Sequence changes in an antibody Fv against a bacterial glutaredoxin domain-containing protein

The target is a bacterial glutaredoxin domain-containing protein: MFKIYGSTMCPDCVACKQNFDRYGVEYEFLDITASLKTLKEFLILRDQEAVFNHLKAIHDIGLPALVREDGSVFTDWESYLQEMGKEVIWENTGHACSLDHRGC

The starting Fv, numbered sequentially along each chain, is: VH: QVQLVQSGAEVKKPGASVKVSCKASGYTFTEYTINWMRQAPGQGLEWMGWIDPEYGVTTYADKFQGRVTFTLDTSISTAYMELSRLRSDDTAVYYCARTDPGTRGFAYWGQGTLVTVSS VL: DVVMTQSPLSLPVTLGQPASISCRSSQSLLRKDGKNLLHWYLQKPGQSPQLLIYLASNRASGVPDRFSGSGSGTDFTLKISRVEAEDVGVYYCMQKIRGRATFGQGTKLEIK

Co-folded model of the target and the binder:
């Protein structure tokens, strides 16, 4: 079961949840905008994990952040599904949370 | 060893429907998405959509929404594409292709099925 | 919809000479993992398309090293260092962001 740090204001996070729900991938969604505790947990990951280095360089928050049971962290949920032979579903994700469409 | 073998050529009249099959072998059919493309004579490739054989989830390109239906028979590892209300400009070679997890592209294609729509 | 624009659409080349094909997308194809969801296909006369380059710059299995891909974001290039007779066909770029594929118009490579 994955832990997913994200926000319901982030279109990429919404799309990730919709895909995982449709494909039966189990996860716990941890909303960093709903709790300072959850935000702090995410910031620890963002400060420690190399996967965020190039995201920080372009001022991306790094959402969604996905944590496997072994503690490894990744952000590219699309490649995860595609490497399993699944196509990404991108429909009815609502309004973007930012005008520049770069995530949150 | 992965193979996608399509049904034979079809000739149809305008207003009819056509159903093209794509039989897969050499892998676990339910694990990988099947895409459908077409190519009108002398023209480029056009993506029509895909179906996930495990969950039955589909996506159709906007141009084909309402006219195309993807179905499956998992007992024989076969995907189907049905196009209704055929017009002469639906004359094309129709291809199935599997999403390839290693490349994230279409590494395995069927041989193509010519559908001719003429009055 | 993401629009893919290829140039040139017709490419006559002398055997042994280099060739270059451009592909531009209406949206960035760069994803969070640092990869571009851009693929190149070759359709030889009378055949199904075959995957040539995947994720902008990686050669598919069995593809000769005279083929190379480059670019990022919205601008991509396929290069053939020395064109051979077997390279004749139509080259397509394809994007697949958000699970929805679109192809470029195709570039017909011919030996002059």
């Amino acid at each position: 079961m994955f832990k997913i740090y994200g926000s319901t204001m982030c279109p990429d996070c919404v799309a990730c949840k919709q895909n995982f729900d449709r494909y039966g991938v189990e996860y716990e969604f941890l909303d960093i905008t709903a709790s300072l505790k959850t935000l702090k947990e995410f910031l620890i990951l963002r400060d420690q994990e190399a996967v965020f280095n190039h995201l920080k360089a372009i001022h991306d928050i790094g959402l969604p952040a996905l944590v496997r049971e072994d503690g490894s962290v990744f952000t590219d949920w699309e490649s995860y599904l595609q490497e399993m032979g699944k196509e990404v579903i991108w429909e009815n994700t609502g309004h973007a949370c930012s005008l520049d469409h770069r995530g949150c | 060893q992965v193979q996608l073998v399509q049904s034979g050529a079809e000739v149809k009249k305008p207003g009819a429907s056509v159903k093209v099959s794509c039989k897969a072998s050499g892998y676990t059919f339910t694990e990988y998405t099947i895409n459908w493309m077409r190519q009108a004579p002398g023209q480029g490739l056009e993506w029509m959509g895909w179906i996930d054989p495990e969950y039955g989830v589909t996506t159709y390109a906007d141009k084909f929404q309402g006219r195309v239906t993807f179905t499956l028979d998992t007992s024989i590892s076969t995907a189907y594409m049905e196009l209704s209300r055929l017009r002469s400009d639906d004359t094309a070679v129709y291809y199935c292709a599997r999403t390839d997890p290693g490349t994230r592209g279409f590494a395995y294609w069927g041989q193509g099925t010519l559908v001719t729509v003429s009055s | 919809d993401v629009v893919m624009t290829q140039s040139p659409l017709s490419l006559p080349v002398t055997l042994g000479q280099p060739a270059s094909i451009s592909c531009r997308s209406s949206q960035s194809l760069l994803r969070k993992d640092g990869k571009n969801l851009l693929h190149w296909y070759l359709q030889k006369p009378g055949q199904s398309p075959q995957l040539l380059i995947y994720l902008a710059s990686n050669r598919a299995s069995g593809v000769p090293d005279r083929f190379s891909g480059s670019g990022s974001g919205t601008d991509f290039t396929l290069k053939i260092s020395r064109v051979e007779a077997e390279d004749v066909g139509v080259y397509y770029c394809m994007q697949k962001i958000r699970g929805r594929a679109t192809f470029g118009q195709g570039t017909k490579l011919e030996i002059k």

All structures and effects on binding reported here come from computation, not experiment.

For binding to the target, heavy T33S is predicted to be neutral. In CDR-H1, heavy Thr33 lies against target Glu87 and hydrogen-bonds to the backbone of target Gly85 through both its side chain and its backbone. Serine keeps the packing but loses these bonds, while heavy Asn35 gains a hydrogen bond to target Glu87, and heavy Arg104 and light Asp33 bond to target Ser79. The gains may offset the losses. The starting design remains the running best.

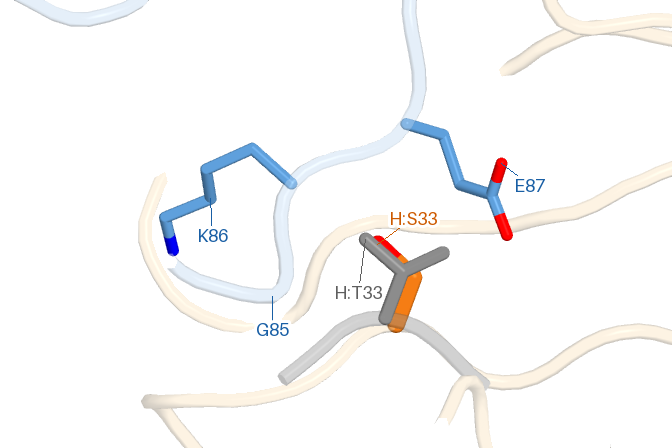
Heavy T33S is shown with the old side chain in gray, the new one in orange, and target Gly85, Lys86 and Glu87 in blue. The close-ups each come from a single predicted structure, whose polar contacts are dashed; the discussion ignores those that don't recur across predictions.

With heavy D52E, E54Q and P101H and light K32Y combined, binding is expected to fall sharply relative to the running best. Before the changes, heavy Asp52 and Glu54 form salt bridges with target Lys86, heavy Pro101 rests on target Glu83, and light Lys32 pairs with target Asp12. The mutant cannot be placed reliably on the target, so its contacts are unknown. Disrupted charge pairing is a plausible cause, but no single change can be blamed.

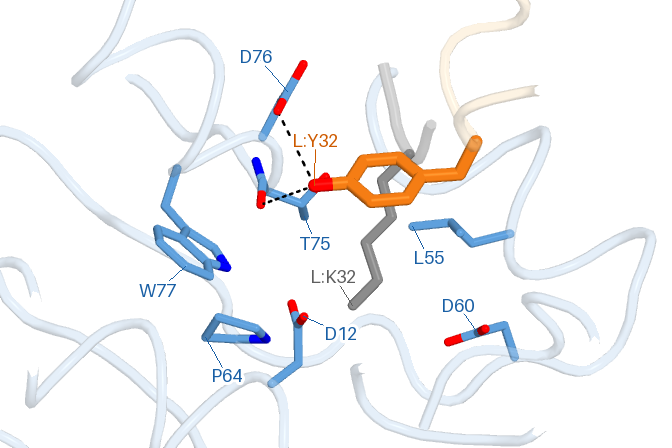
Light K32Y is shown with nearby target residues, including Asp12, Leu55, Asp60 and Asp76.

The heavy T33F mutant is dropped, as it is predicted to bind far worse. It replaces the small polar side chain next to target Gly85 and Glu87 with an aromatic ring, and no dependable model of the complex results. Since serine is tolerated here, the ring is probably too bulky for a position so close to the target backbone.

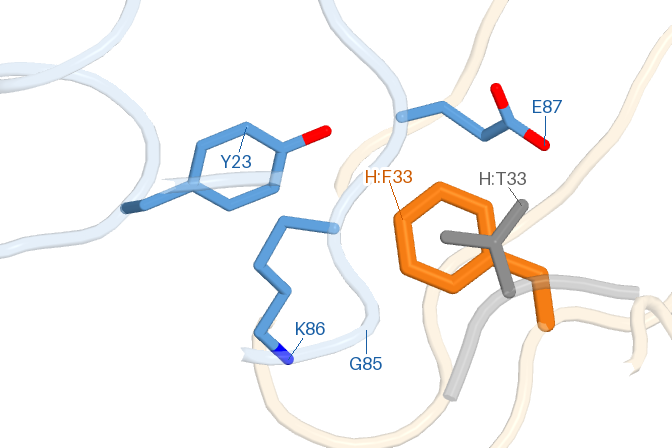
Heavy T33F is shown with target Tyr23, Gly85, Lys86 and Glu87.

Next to the running best, the heavy V57W mutant is predicted to bind better. Heavy Val57 in CDR-H2 contacts only target Ile89. Tryptophan keeps that contact, reaches Arg22 and Tyr23 on a target helix, and hydrogen-bonds to the backbone of that arginine. Covering this additional surface likely accounts for the gain, and the mutant becomes the running best.

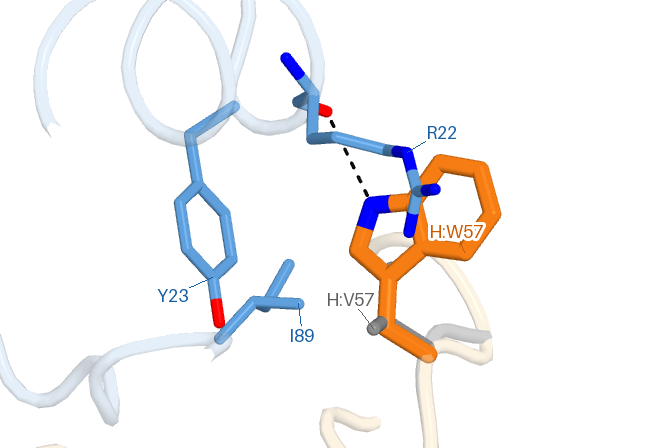
Heavy V57W is shown with target Arg22, Tyr23 and Ile89.

The computed effect of heavy Y32F on binding is neutral. Both rings sit against target Gly85, which suggests that the hydroxyl of this CDR-H1 tyrosine adds little. The change is not kept.

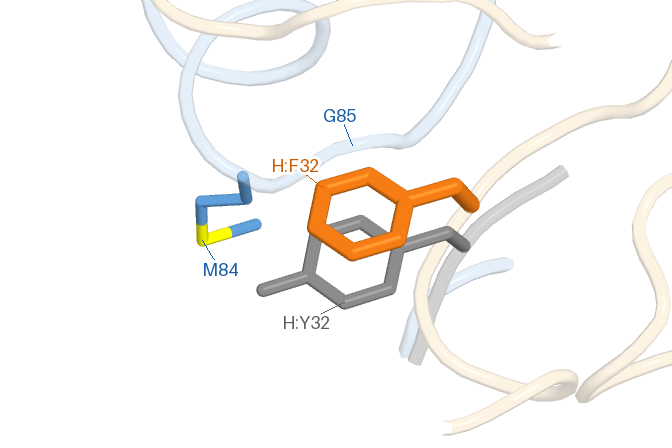
Heavy Y32F is shown with target Met84 and Gly85.

With heavy R104Q, binding is expected to stay about level with the running best. Heavy Arg104 in CDR-H3 lies along target Ser79, Gln82 and Glu83 and hydrogen-bonds to Gln82, whereas glutamine contacts only target Gln82 and bonds to its backbone. Light Arg31 also switches its salt bridge from target Glu78 to Asp76. The positive charge at heavy position 104 thus seems dispensable, but removing it brings no gain and arginine stays.

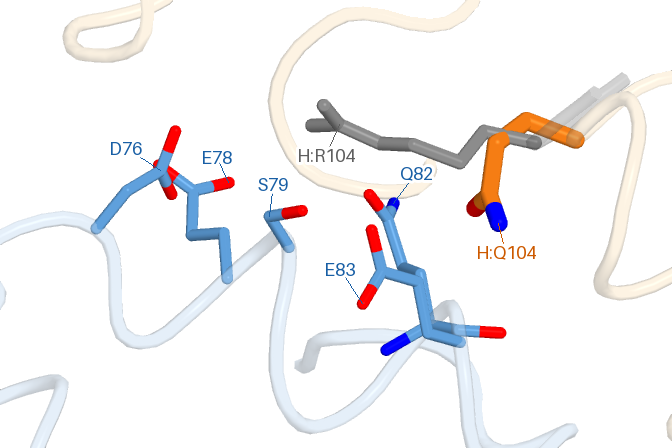
Heavy R104Q is shown with target Asp76, Glu78, Ser79, Gln82 and Glu83.

The mutant combining heavy P101I and R104P with light R31K and R98G is dropped, with far weaker predicted binding. The new heavy Ile101 and Pro104 only graze the target helix at Gln82 and Glu83, where their predecessors pack against it. Light Lys31 preserves the salt bridge to target Glu78, and light Gly98 exchanges packing on target Trp90 for backbone hydrogen bonds to target Glu78 and Trp90. Light Lys32 loses its salt bridge to target Asp12. Looser CDR-H3 packing may contribute, although the changes are not tested separately.

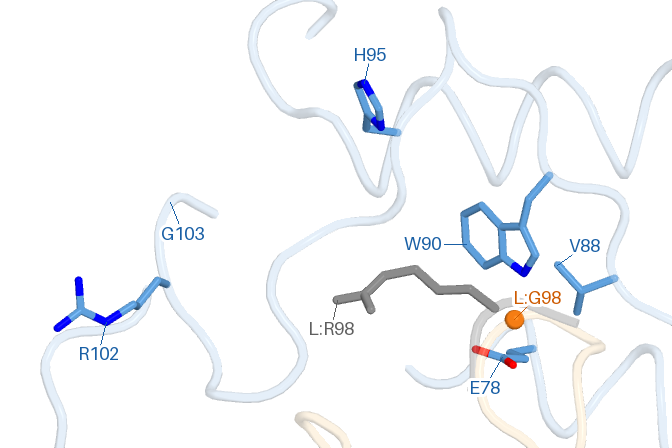
Light R98G is shown with nearby target residues, including Glu78, Val88 and Trp90.

Next to the running best, the mutant with heavy T33S, W57V and R104G and light K32Y is predicted to bind far worse. Heavy Ser33 again lacks the bonds to target Gly85, heavy Val57 does not reach target Tyr23, and heavy Gly104 makes no lasting contact. Light Tyr32 lies against target Asp76 and Arg102, giving up the lysine's salt bridge to target Asp12 and its hydrogen bonds to target His54 and Leu63. Because T33S alone is neutral, the other changes or their combination are the likelier cause. None is retained.

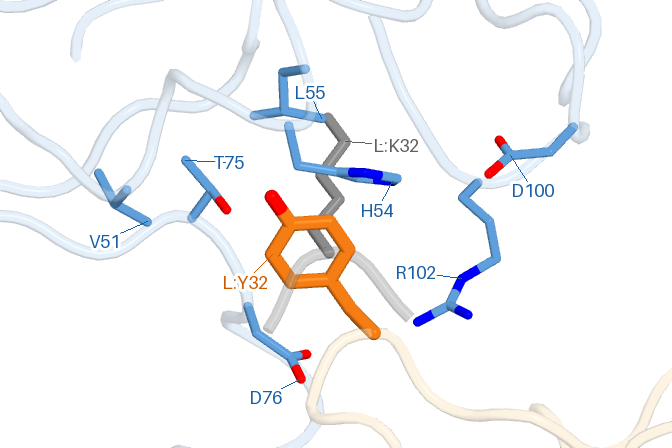
Light K32Y is shown with nearby target residues, including His54, Leu55, Asp76 and Arg102.

Together, heavy E31K, W57V and G105S and light D33N are predicted to be strongly detrimental to binding. Heavy position 31 remains at the fringe of the interface and heavy position 105 outside it, while heavy Val57 again loses target Tyr23. Light Asn33 removes a negative charge from beside target Asp76 and hydrogen-bonds to target Ser79, which looks favorable locally. However, the Fv shifts on the target, and heavy Tyr32 and Thr33 lose their contacts with target Gly85. The source of the shift is unresolved, and the mutant is discarded.

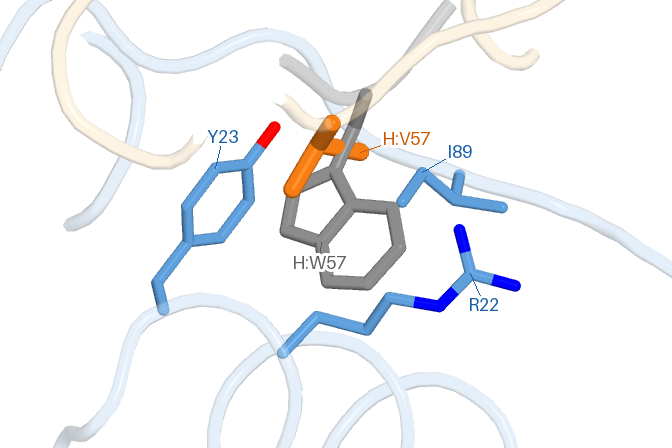
Heavy W57V is shown with target Arg22, Tyr23 and Ile89.

Once heavy T33S, Y55F, T99K and R104L are introduced, binding is expected to increase relative to the running best. In CDR-H3, the hydrogen bond from heavy Thr99 to target Glu87 gives way to a salt bridge and packing from lysine. Heavy Ser33 releases target Gly85 and, along with heavy Asn35, hydrogen-bonds to the same glutamate. Heavy Phe55 loses the tyrosine's bond to the backbone of target Tyr23 but packs against both Tyr23 and Lys86 of the target, and heavy Leu104 retains contact with target Gln82. Elsewhere, heavy Trp57 leaves target Ile89 and light Lys32 no longer pairs with target Asp12. A fuller set of polar partners for target Glu87 is a plausible source of the gain, although no single change can be credited. All four pass into the running best.

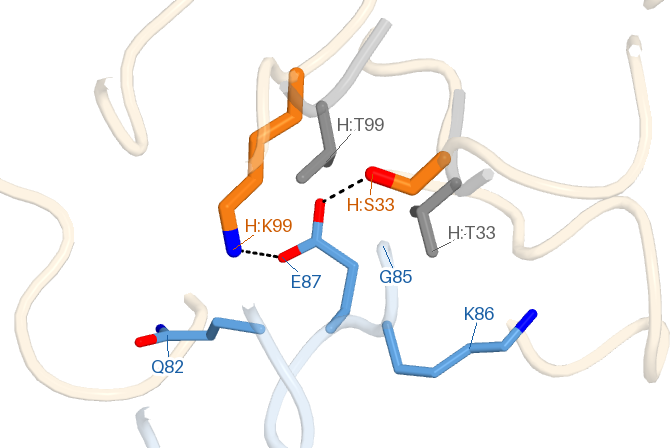
Heavy T33S and T99K are shown with target Gln82, Gly85, Lys86 and Glu87.

The light G34L mutant shows no real gain or loss in predicted binding. Neither glycine nor leucine at this CDR-L1 position contacts the target consistently, so the added hydrophobic side chain apparently has nothing to cover. Glycine stays.

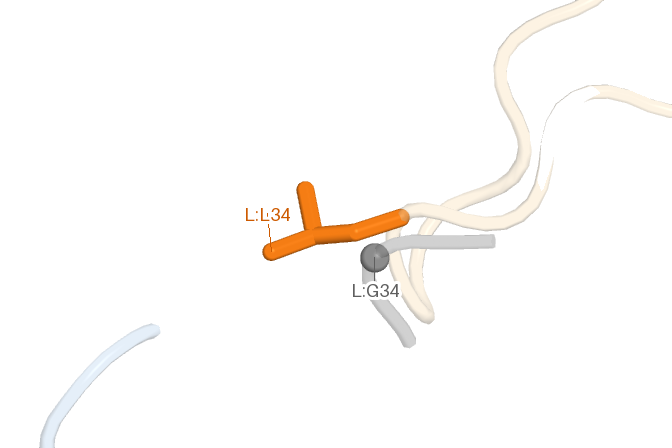
Light G34L is shown with no target residue close enough to be drawn.

Next to the running best, heavy Y32F, now in a different background, is predicted to bind about equally well. Either ring only brushes target Gly85, again suggesting little role for the hydroxyl. Tyrosine is retained.

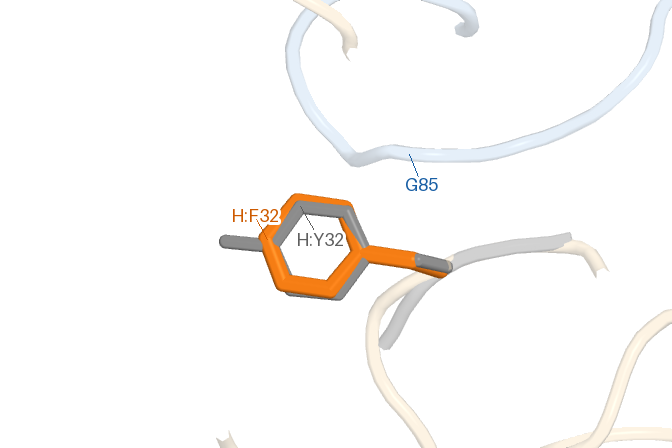
Heavy Y32F is shown with target Gly85.

For modelled binding, heavy E31D is neutral. Glutamate and the shorter aspartate carry the same charge, and both make only marginal contact with target Met84 and Gly85. The running best is unchanged.

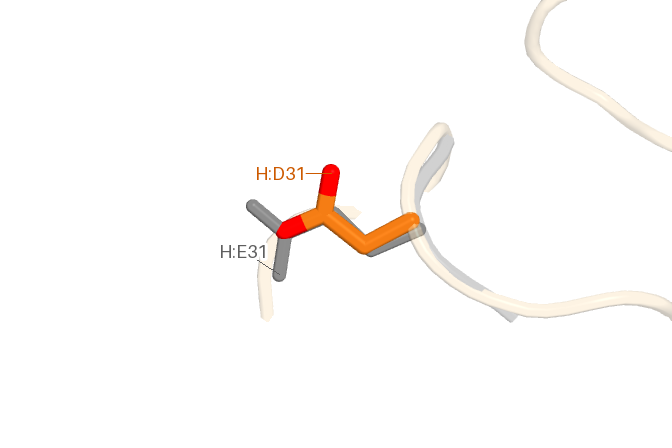
Heavy E31D is shown without target residues, as none lies near enough to be drawn.

With heavy T30Q, binding is expected to remain close to that of the running best. Heavy Thr30 hydrogen-bonds through its backbone to target Lys86 in the starting design, but by this stage scarcely reaches it. The longer glutamine makes no firmer contact and is not adopted.

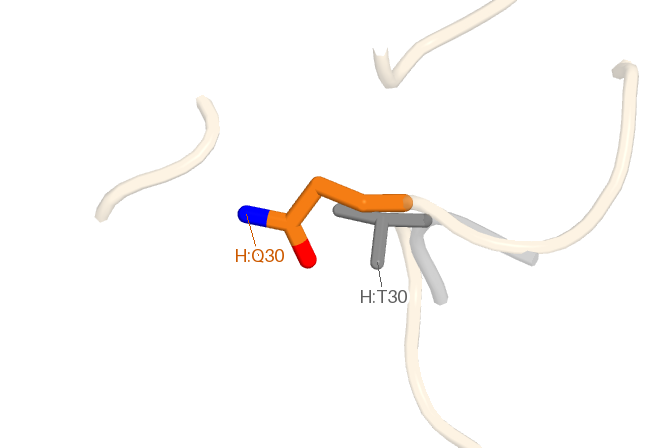
Heavy T30Q is shown with no target residue within drawing distance.

The heavy S33Q mutant is dropped, because its predicted binding is far worse. Like serine, glutamine packs against target Glu87 and hydrogen-bonds to it, but the Fv moves. Heavy Asn35 loses its bond to that glutamate, heavy Lys99 loses its packing there, and light Lys32 releases the backbone of target Leu63. New CDR-H2 contacts with target Ile89 and Ala96 evidently do not compensate. Taken with the phenylalanine result, this suggests that heavy position 33 has little room for a larger side chain, even a polar one.

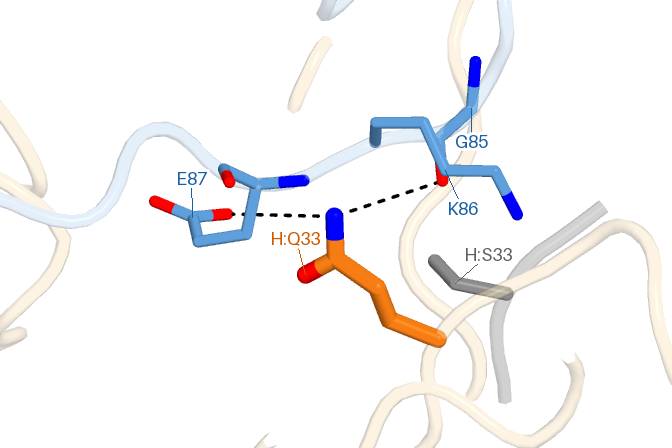
Heavy S33Q is shown with target Gly85, Lys86 and Glu87.

Next to the running best, the heavy W57I mutant is predicted to bind better, and it is carried forward. Isoleucine keeps the packing against target Arg22 and Tyr23 without the tryptophan's hydrogen bond to the Arg22 backbone, so that bond appears unnecessary. Both residues reach target Tyr23, which valine does not, and this may be what the position needs. The contacts do not explain why isoleucine surpasses tryptophan.

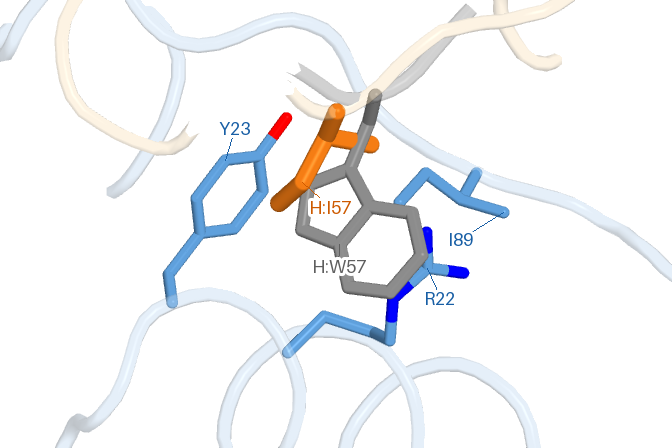
Heavy W57I is shown with target Arg22, Tyr23 and Ile89.

The best design overall differs from the start by heavy T33S, Y55F, V57I, T99K and R104L. It is predicted to bind far better than the starting Fv, and its interface is modelled with confidence. Its sequence is: VH: QVQLVQSGAEVKKPGASVKVSCKASGYTFTEYSINWMRQAPGQGLEWMGWIDPEFGITTYADKFQGRVTFTLDTSISTAYMELSRLRSDDTAVYYCARKDPGTLGFAYWGQGTLVTVSS VL: DVVMTQSPLSLPVTLGQPASISCRSSQSLLRKDGKNLLHWYLQKPGQSPQLLIYLASNRASGVPDRFSGSGSGTDFTLKISRVEAEDVGVYYCMQKIRGRATFGQGTKLEIK

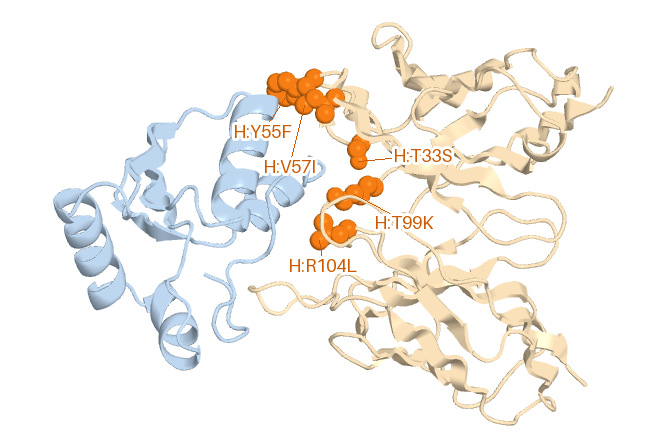
The whole final complex is shown with the target in pale blue, the Fv in pale orange, and the side chains that differ from the start as orange spheres.

The predictions favor a binder that complements the charges of Lys86 and Glu87 in the target loop. Target Glu87 takes salt bridges from heavy Lys99 and light Lys96, hydrogen bonds from heavy Ser33 and Asn35, and packing from heavy Trp50, while target Lys86 pairs with the acidic heavy Asp52 and Glu54. Beside this loop, hydrophobic side chains at heavy positions 55 and 57 cover target Tyr23, with isoleucine the preferred residue among those tried at 57. Heavy Pro101 and Leu104 rest on the target helix at Glu83 and Gln82, and heavy position 104 does not appear to need a charge. Basic light-chain residues complete the interface: Arg31 pairs with target Glu78, Lys32 now pairs with target Asp60, and Arg98 lies against target Trp90.

The clearest thing to avoid is a large side chain at heavy position 33, where the predictions favor serine or threonine. Tyrosine at light position 32, altered acids at heavy positions 52 and 54, and proline or glycine at heavy position 104 also warrant caution, although they appear only in combination with other changes. The single changes tried at the periphery, at heavy positions 30 to 32 and light position 34, leave predicted binding essentially where it is.